# Changing a nanobody against a Bacillaceae archease domain-containing protein

The target is an archease domain-containing protein from Bacillaceae.

Target sequence: MPRARINEMKYHGYERLYLLELKESNSKVWAYGLEHDNYVESGFEIMEKTIEKECDFSIEWVNKIKVASFDDDEIIQGKLGSSHTVCNVTISKVIDLDLFEFFSERLGTVVVELENDVDFLEVESKVSFTGNLRVDFI

Starting nanobody, numbered sequentially like the target: QVQLQESGGGLVQAGGSLRLSCAASGTIVSDNFMGWYRQAPGKERELVAGIGSGGRTKYADSVKSRFTISRDNAKNTVYLQMNSLKPEDTAVYYCAAGEGPPSFDAYWGQGTQVTVSS

Co-folded model of the target and the binder:
């Protein structure tokens, strides 16, 4: 599992938007999370930013699937301060007709949840997903 | 550029039903997430139900099986059917539209009050 520190955090109700500093790659990624009341404190935010956390990444609310280009970067976030993400990846596991995995050196094993069943994706399929990068801390 | 207008709120007795509507205008695209949020007095705004561009729906546990989100792309409208209403469902309900959760960059409606009396 990748490890990260929270570099920036925004929150609105129970929603969180994190800028994560990934330890292994020394790079940054925007991801969203859902939290409960016991996580919402200013002092707790300070502790969160100094503590390395194990991260479980997924892609949700996928709105586009297409053939990946050989020249595309694996993970593309074109909008600053947004979890909106284009993933150009190779399928590593088929869990269900709407649930897949890919492996990223930066993000580890990432679960992709589609909105609809598809029957054309298999292990080693090269695809591009557009959706929202989610993190769950363990 | 996107304007959202909620309607259908009001006062209803516990066990009753309401149907909320949210009409979107402007440059709304069918590949956007749409959702209903609510905020009760003294509480944080929470996602109640969401519907994605492909039709996947998700619900808060507190409303699962009682509420149904749907969309009519021809009318550019999203609905929330609320059945078996409880006093705990009393809140201002907001429509939101965007590229998906989180709601930081979403367009928001003005909200519609739902009050459930015991």
């Amino acid at each position: 599992m990748p490890r990260a520190r929270i570099n920036e955090m925004k929150y609105h109700g129970y929603e969180r938007l994190y800028l994560l500093e990934l330890k292994e790659s020394n790079s940054k990624v925007w991801a969203y999370g859902l939290e409960h009341d016991n996580y919402v404190e200013s002092g707790f935010e300070i502790m969160e930013k100094t503590i390395e956390k194990e991260c479980d990444f997924s892609i949700e609310w996928v709105n586009k699937i297409k053939v990946a280009s050989f020249d595309d970067d694996e993970i593309i976030q074109g909008k600053l301060g947004s979890s909106h993400t284009v993933c150009n990846v190779t399928i590593s596991k088929v869990i269900d007709l709407d649930l897949f995995e890919f492996f990223s050196e930066r993000l580890g094993t990432v679960v992709v949840e589609l909105e609809n069943d598809v029957d054309f994706l298999e292990v080693e399929s090269k695809v591009s997903f557009t959706g929202n990068l989610r993190v769950d801390f363990i | 550029q996107v304007q959202l207008q909620e309607s259908g709120g009001g006062l209803v007795q516990a066990g009753g039903s309401l149907r909320l509507s949210c009409a979107a205008s402007g440059t709304i695209v069918s590949d956007n997430f749409m959702g209903w949020y609510r905020q009760a007095p003294g509480k944080e705004r929470e996602l109640v139900a969401g519907i994605g561009s492909g039709g996947r729906t998700k619900y808060a546990d507190s409303v699962k099986s009682r509420f149904t989100i749907s969309r009519d792309n021809a009318k550019n409208t999203v609905y929330l059917q609320m059945n078996s209403l409880k006093p705990e469902d009393t809140a201002v309900y907001y429509c939101a539209a965007g590229e998906g959760p989180p709601s930081f960059d979403a367009y928001w409606g003005q909200g519609t009050q739902v009050t459930v009396s015991s």

All structures and outcomes here come from computed models of the interface, not from measurements.

## F33L

Binder F33, in CDR1, rests against target W61. What happens with leucine in its place?

Predicted affinity is about the same, so the starting design remains the incumbent. L33 still touches W61, suggesting that this contact does not require an aromatic ring.

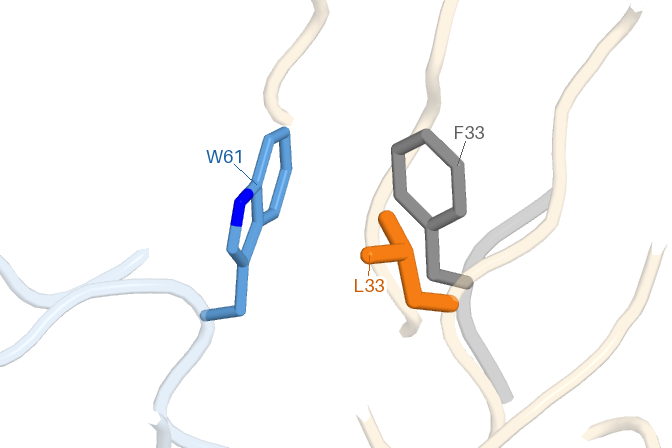
F33L beside target W61, with the old side chain gray, the new one orange and the target blue. The close-ups each come from a single predicted structure, whose polar contacts are dashed; the text follows the consensus of the predictions, so the two can differ.

## R56Y

In CDR2, binder R56 forms salt bridges with target D98 and E113 and hydrogen bonds with L114 and E115. How does tyrosine compare?

It makes a far poorer predicted binder. No reliable pose emerges, so its contacts are unknown, but a neutral ring probably cannot replace a positive charge among these acidic residues.

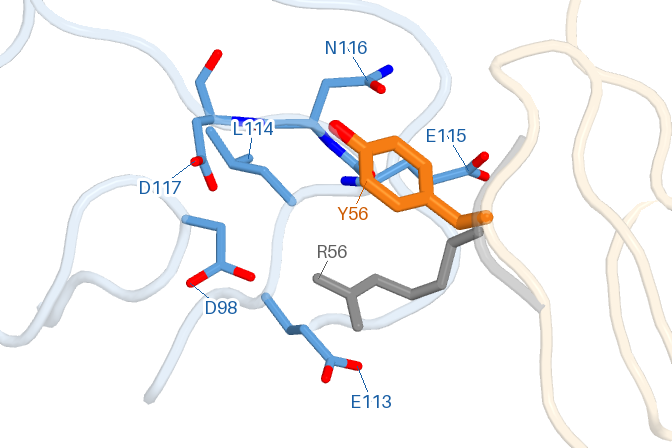
R56Y laid onto the incumbent's pose, with target D98 and E113 through D117.

## P102S

Binder P102, in CDR3, lies against target E15, L17 and Y32. What does serine do here?

The change is predicted to diminish binding greatly. S102 only grazes target E15 and S83, and binder Y37 loses its hydrogen bond to E15. Proline likely supplies both nonpolar surface and loop rigidity that serine lacks.

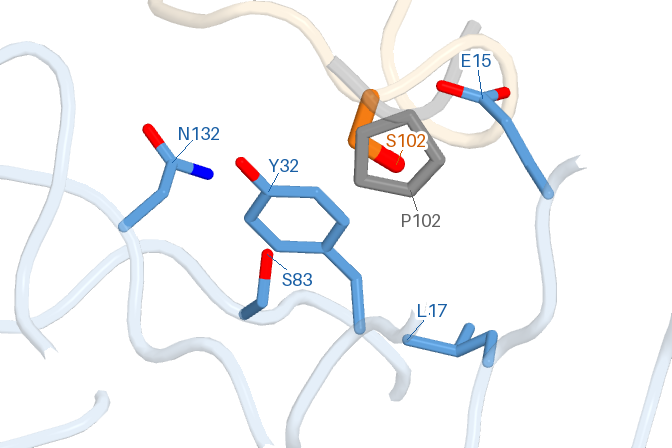
P102S with target E15, L17, Y32, S83 and N132.

## N32Y

Binder N32, in CDR1, has no consistent contact with the target. Does a tyrosine there matter?

Predicted affinity is higher, and this variant becomes the incumbent. The tyrosine makes no steady contact either, although binder S53 gains a hydrogen bond to target N63. The benefit may be indirect, perhaps through loop shape.

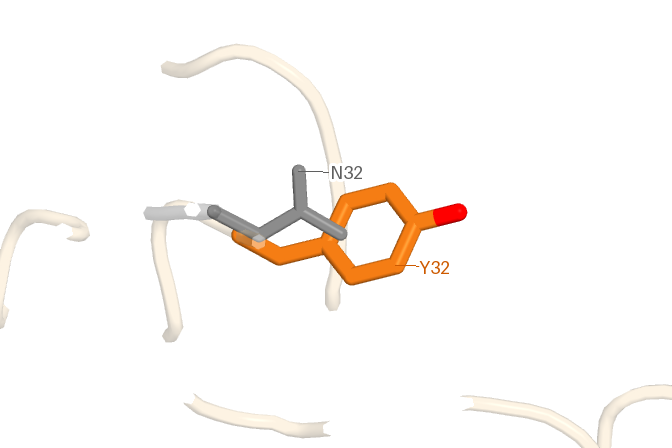
N32Y, with no target residue close enough to draw.

## P102S + S103R

Binder P102 touches target E15, L17 and Y32, while its CDR3 neighbor S103 hydrogen-bonds to E15. How do the two changes fare together?

The calculation strongly disfavors the pair. R103 forms a salt bridge with target E15 and a hydrogen bond with H12, but S102 keeps only the Y32 contact. Losing proline may explain the result, given the earlier P102S variant, though the effect of S103R is not isolated.

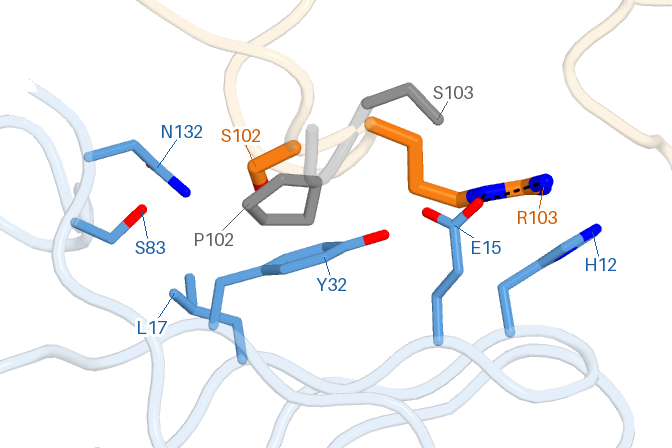
P102S + S103R with target H12, E15, L17 and Y32.

## G55Y

Binder G55, in CDR2, hydrogen-bonds to target E115 through its backbone. What follows from adding a tyrosine side chain?

The variant is expected to be a weaker binder. Y55 hydrogen-bonds to target D98 and D117 and lies along E115 through D117, but the bonds from binder S53 to target N63 and from binder G54 to target N116 disappear. The new contacts may come at the cost of the loop's fit.

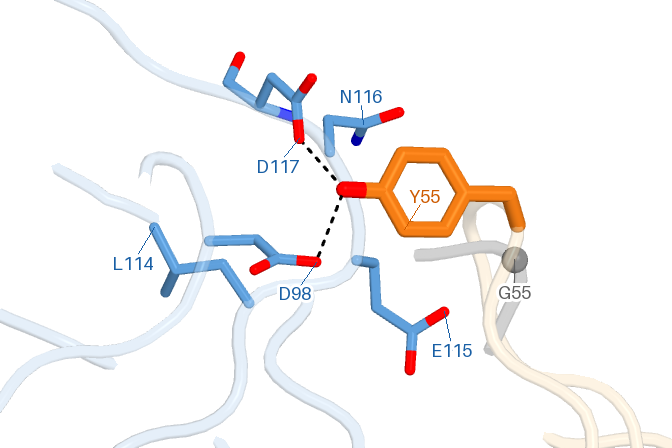
G55Y, with the old binder laid onto the new pose, near target D98 and L114 through D117.

## F33D + G54S

Binder F33 meets target W61, and the backbone of G54, in CDR2, bonds to target E115 and N116. What if both become polar residues?

Predicted affinity is much lower, and the nanobody cannot be placed with confidence. Aspartate may be a poor partner for the tryptophan ring, or serine may disturb the loop; this variant cannot separate the two.

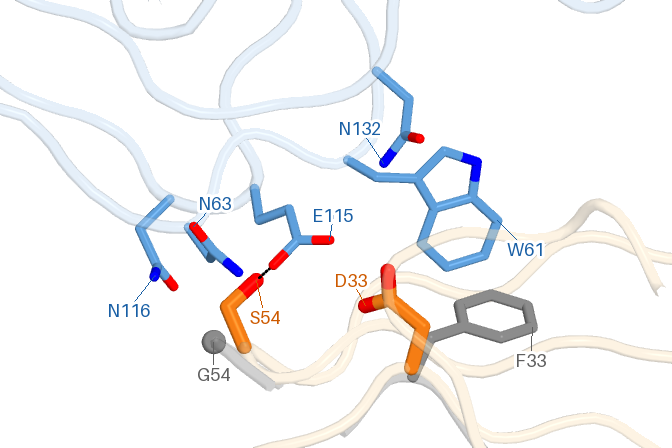
F33D + G54S with target W61, N63, E115 and N116.

## V29I + F33M

In CDR1, binder V29 makes no lasting target contact, and F33 sits against target W61. How do two different hydrophobic residues perform?

Together they are predicted to boost binding, and they join N32Y in the new incumbent. I29 also lacks a steady contact, and M33 keeps the one with W61. Binder P101 gains contact with target N132 and a backbone hydrogen bond to S83, while a few other contacts lapse. A small resettling of the loops may be responsible, but neither change can be credited alone.

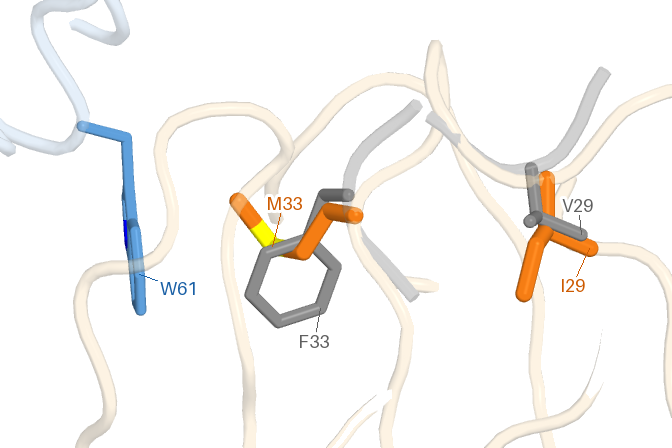
V29I + F33M with target W61.

## R56V + F104M

Binder R56 pairs with target D98 and E113, while F104, in CDR3, nestles among target K10, Y11, H12, E15, R16 and L17. What comes of changing both?

The result is a far poorer predicted binder, with no dependable pose. Valine removes a charge and methionine removes a broad ring, so either or both could be to blame.

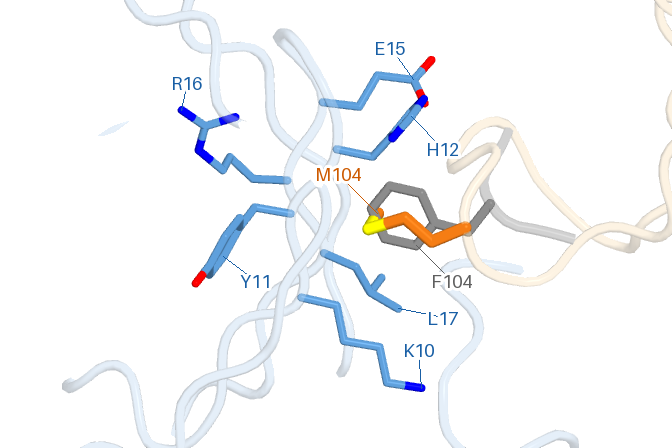
F104M with target K10, Y11, H12, E15, R16 and L17.

## E99W

In the incumbent, CDR3 residue E99 forms a salt bridge with target K79. What is the effect of tryptophan?

Predicted affinity falls sharply. W99 touches target H84 and makes a backbone hydrogen bond to N132, but the salt bridge is gone, as is the bond from binder S53 to target N63. Lost charge pairing and added bulk are both plausible causes.

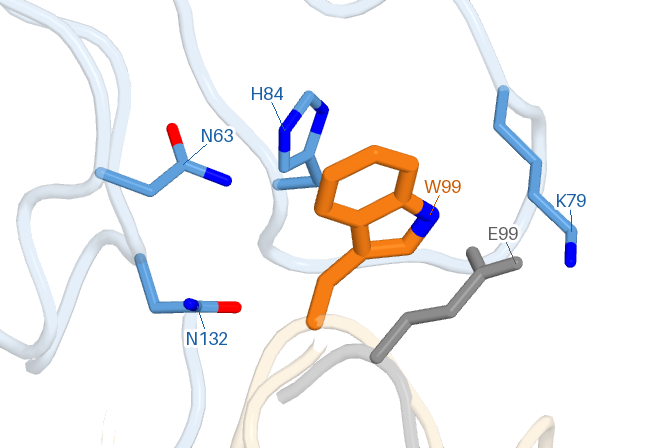
E99W with target N63, K79, H84 and N132.

## R56K

Besides its salt bridges to target D98 and E113, binder R56 contacts target W61, L114 and E115. How does lysine fare?

Expected binding is essentially unchanged, and the incumbent keeps arginine. K56 retains both salt bridges and the E115 contacts while giving up W61 and L114. Set beside the tyrosine and valine variants, this suggests that positive charge is the main requirement.

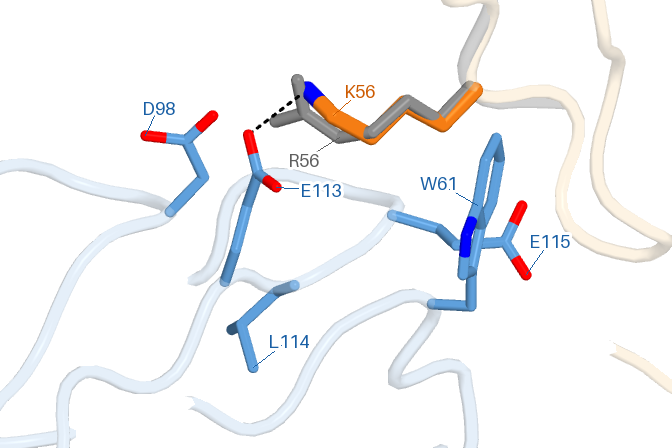
R56K with target W61, D98, E113, L114 and E115.

## G55Q + F104V

The backbone of binder G55 bonds to target E115, and binder F104 covers target K10 through H12 and E15 through L17. What do glutamine and valine bring?

This variant is expected to bind much more weakly. Q55 keeps a backbone bond to E115 and touches target N116, while V104 merely brushes H12 and L17. The lost aromatic packing is a likely cause, although Q55 may contribute, since binder G54 again loses its bond to N116.

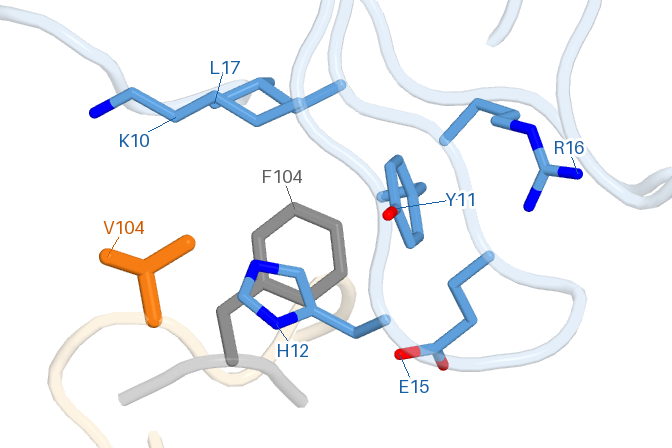
F104V with target K10, Y11, H12, E15, R16 and L17.

## G54M

Binder G54 uses its backbone to hydrogen-bond with target E115 and N116. What happens when it becomes methionine?

The calculation disfavors it. M54 keeps both bonds and adds contact with target N63 and E115, but binder S53 loses its hydrogen bond to N63. The side chain may crowd its neighbor or restrict a loop shape that glycine allows.

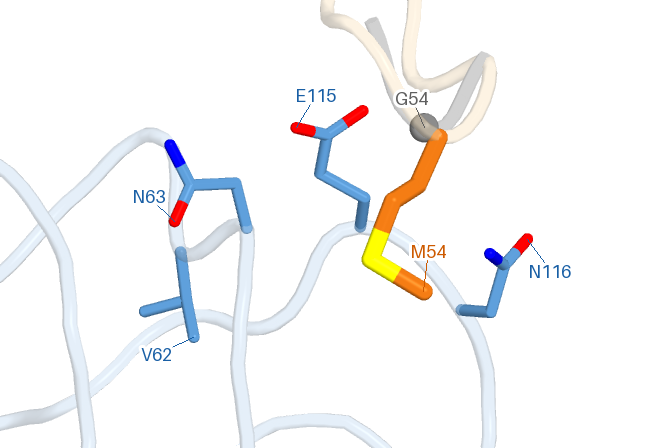
G54M with target V62, N63, E115 and N116.

## P101V

Binder P101, in CDR3, sits against target Y32, W61 and N132, with a backbone hydrogen bond to S83. How does the similarly sized valine compare?

It is predicted to diminish binding substantially. V101 keeps most of these contacts and adds a backbone bond to N132, but loses W61, and binder S103 loses its backbone bond to target E15. These shifts only partly explain so large an effect; proline may also hold CDR3 in shape.

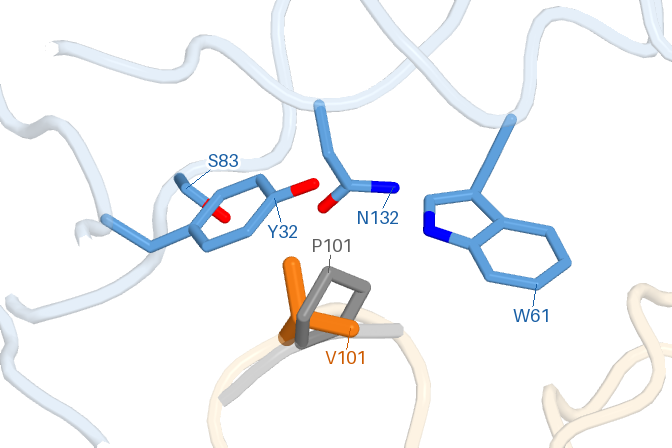
P101V with target Y32, W61, S83 and N132.

## G52A

Binder G52, in CDR2, makes only glancing contact with target W61 and E115. What does one added methyl group do?

Predicted affinity is far lower, and the model settles on no trustworthy pose. With no contacts to examine, the cause is uncertain: there may be no room for a side chain, or the backbone may need glycine's flexibility.

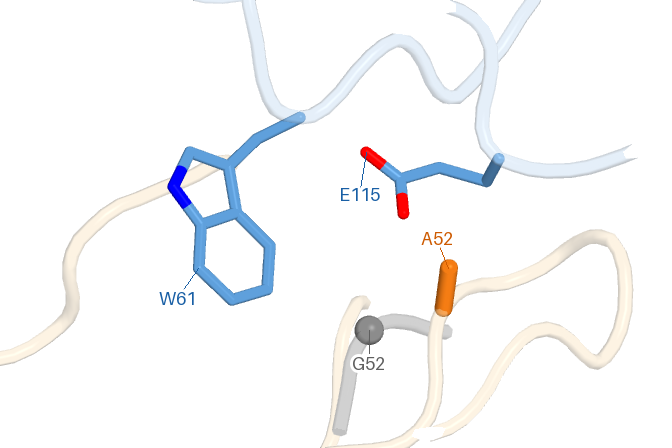
G52A with target W61 and E115.

## V29I + N32Y + F33M and what the target wants

The best design overall carries V29I + N32Y + F33M. It is a far better predicted binder than the starting nanobody, and its interface is modelled with confidence.

Final sequence: QVQLQESGGGLVQAGGSLRLSCAASGTIISDYMMGWYRQAPGKERELVAGIGSGGRTKYADSVKSRFTISRDNAKNTVYLQMNSLKPEDTAVYYCAAGEGPPSFDAYWGQGTQVTVSS

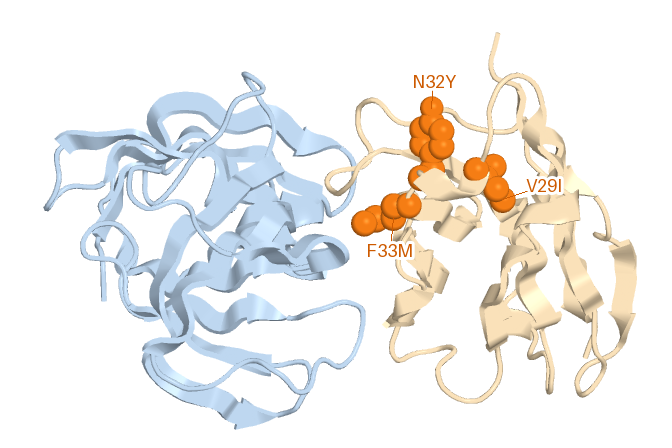
The final complex, with the target pale blue, the binder pale orange and the side chains from V29I + N32Y + F33M as orange spheres.

In the models, CDR2 and CDR3 carry most of the interface. In CDR2, the predictions favor arginine or lysine at binder position 56, facing target D98 and E113. Binder K58, never varied, adds salt bridges to target E60 and E113. Glycine is favored at binder positions 52, 54 and 55, where every variant adding a side chain fares worse, even when it makes new contacts.

In CDR3, the predictions favor an acidic residue at 99 opposite target K79, and prolines at 101 and 102 against the surface formed by target L17, Y32 and W61. A large aromatic residue at binder position 104 probably matters too, although it is only changed alongside other positions.

CDR1 is where the predicted gains arise: tyrosine at 32, and isoleucine at 29 together with methionine at 33. Target W61 appears to accept several hydrophobic partners at binder position 33. The predictions argue against removing the paired charges, replacing the prolines or crowding the glycine-rich loop.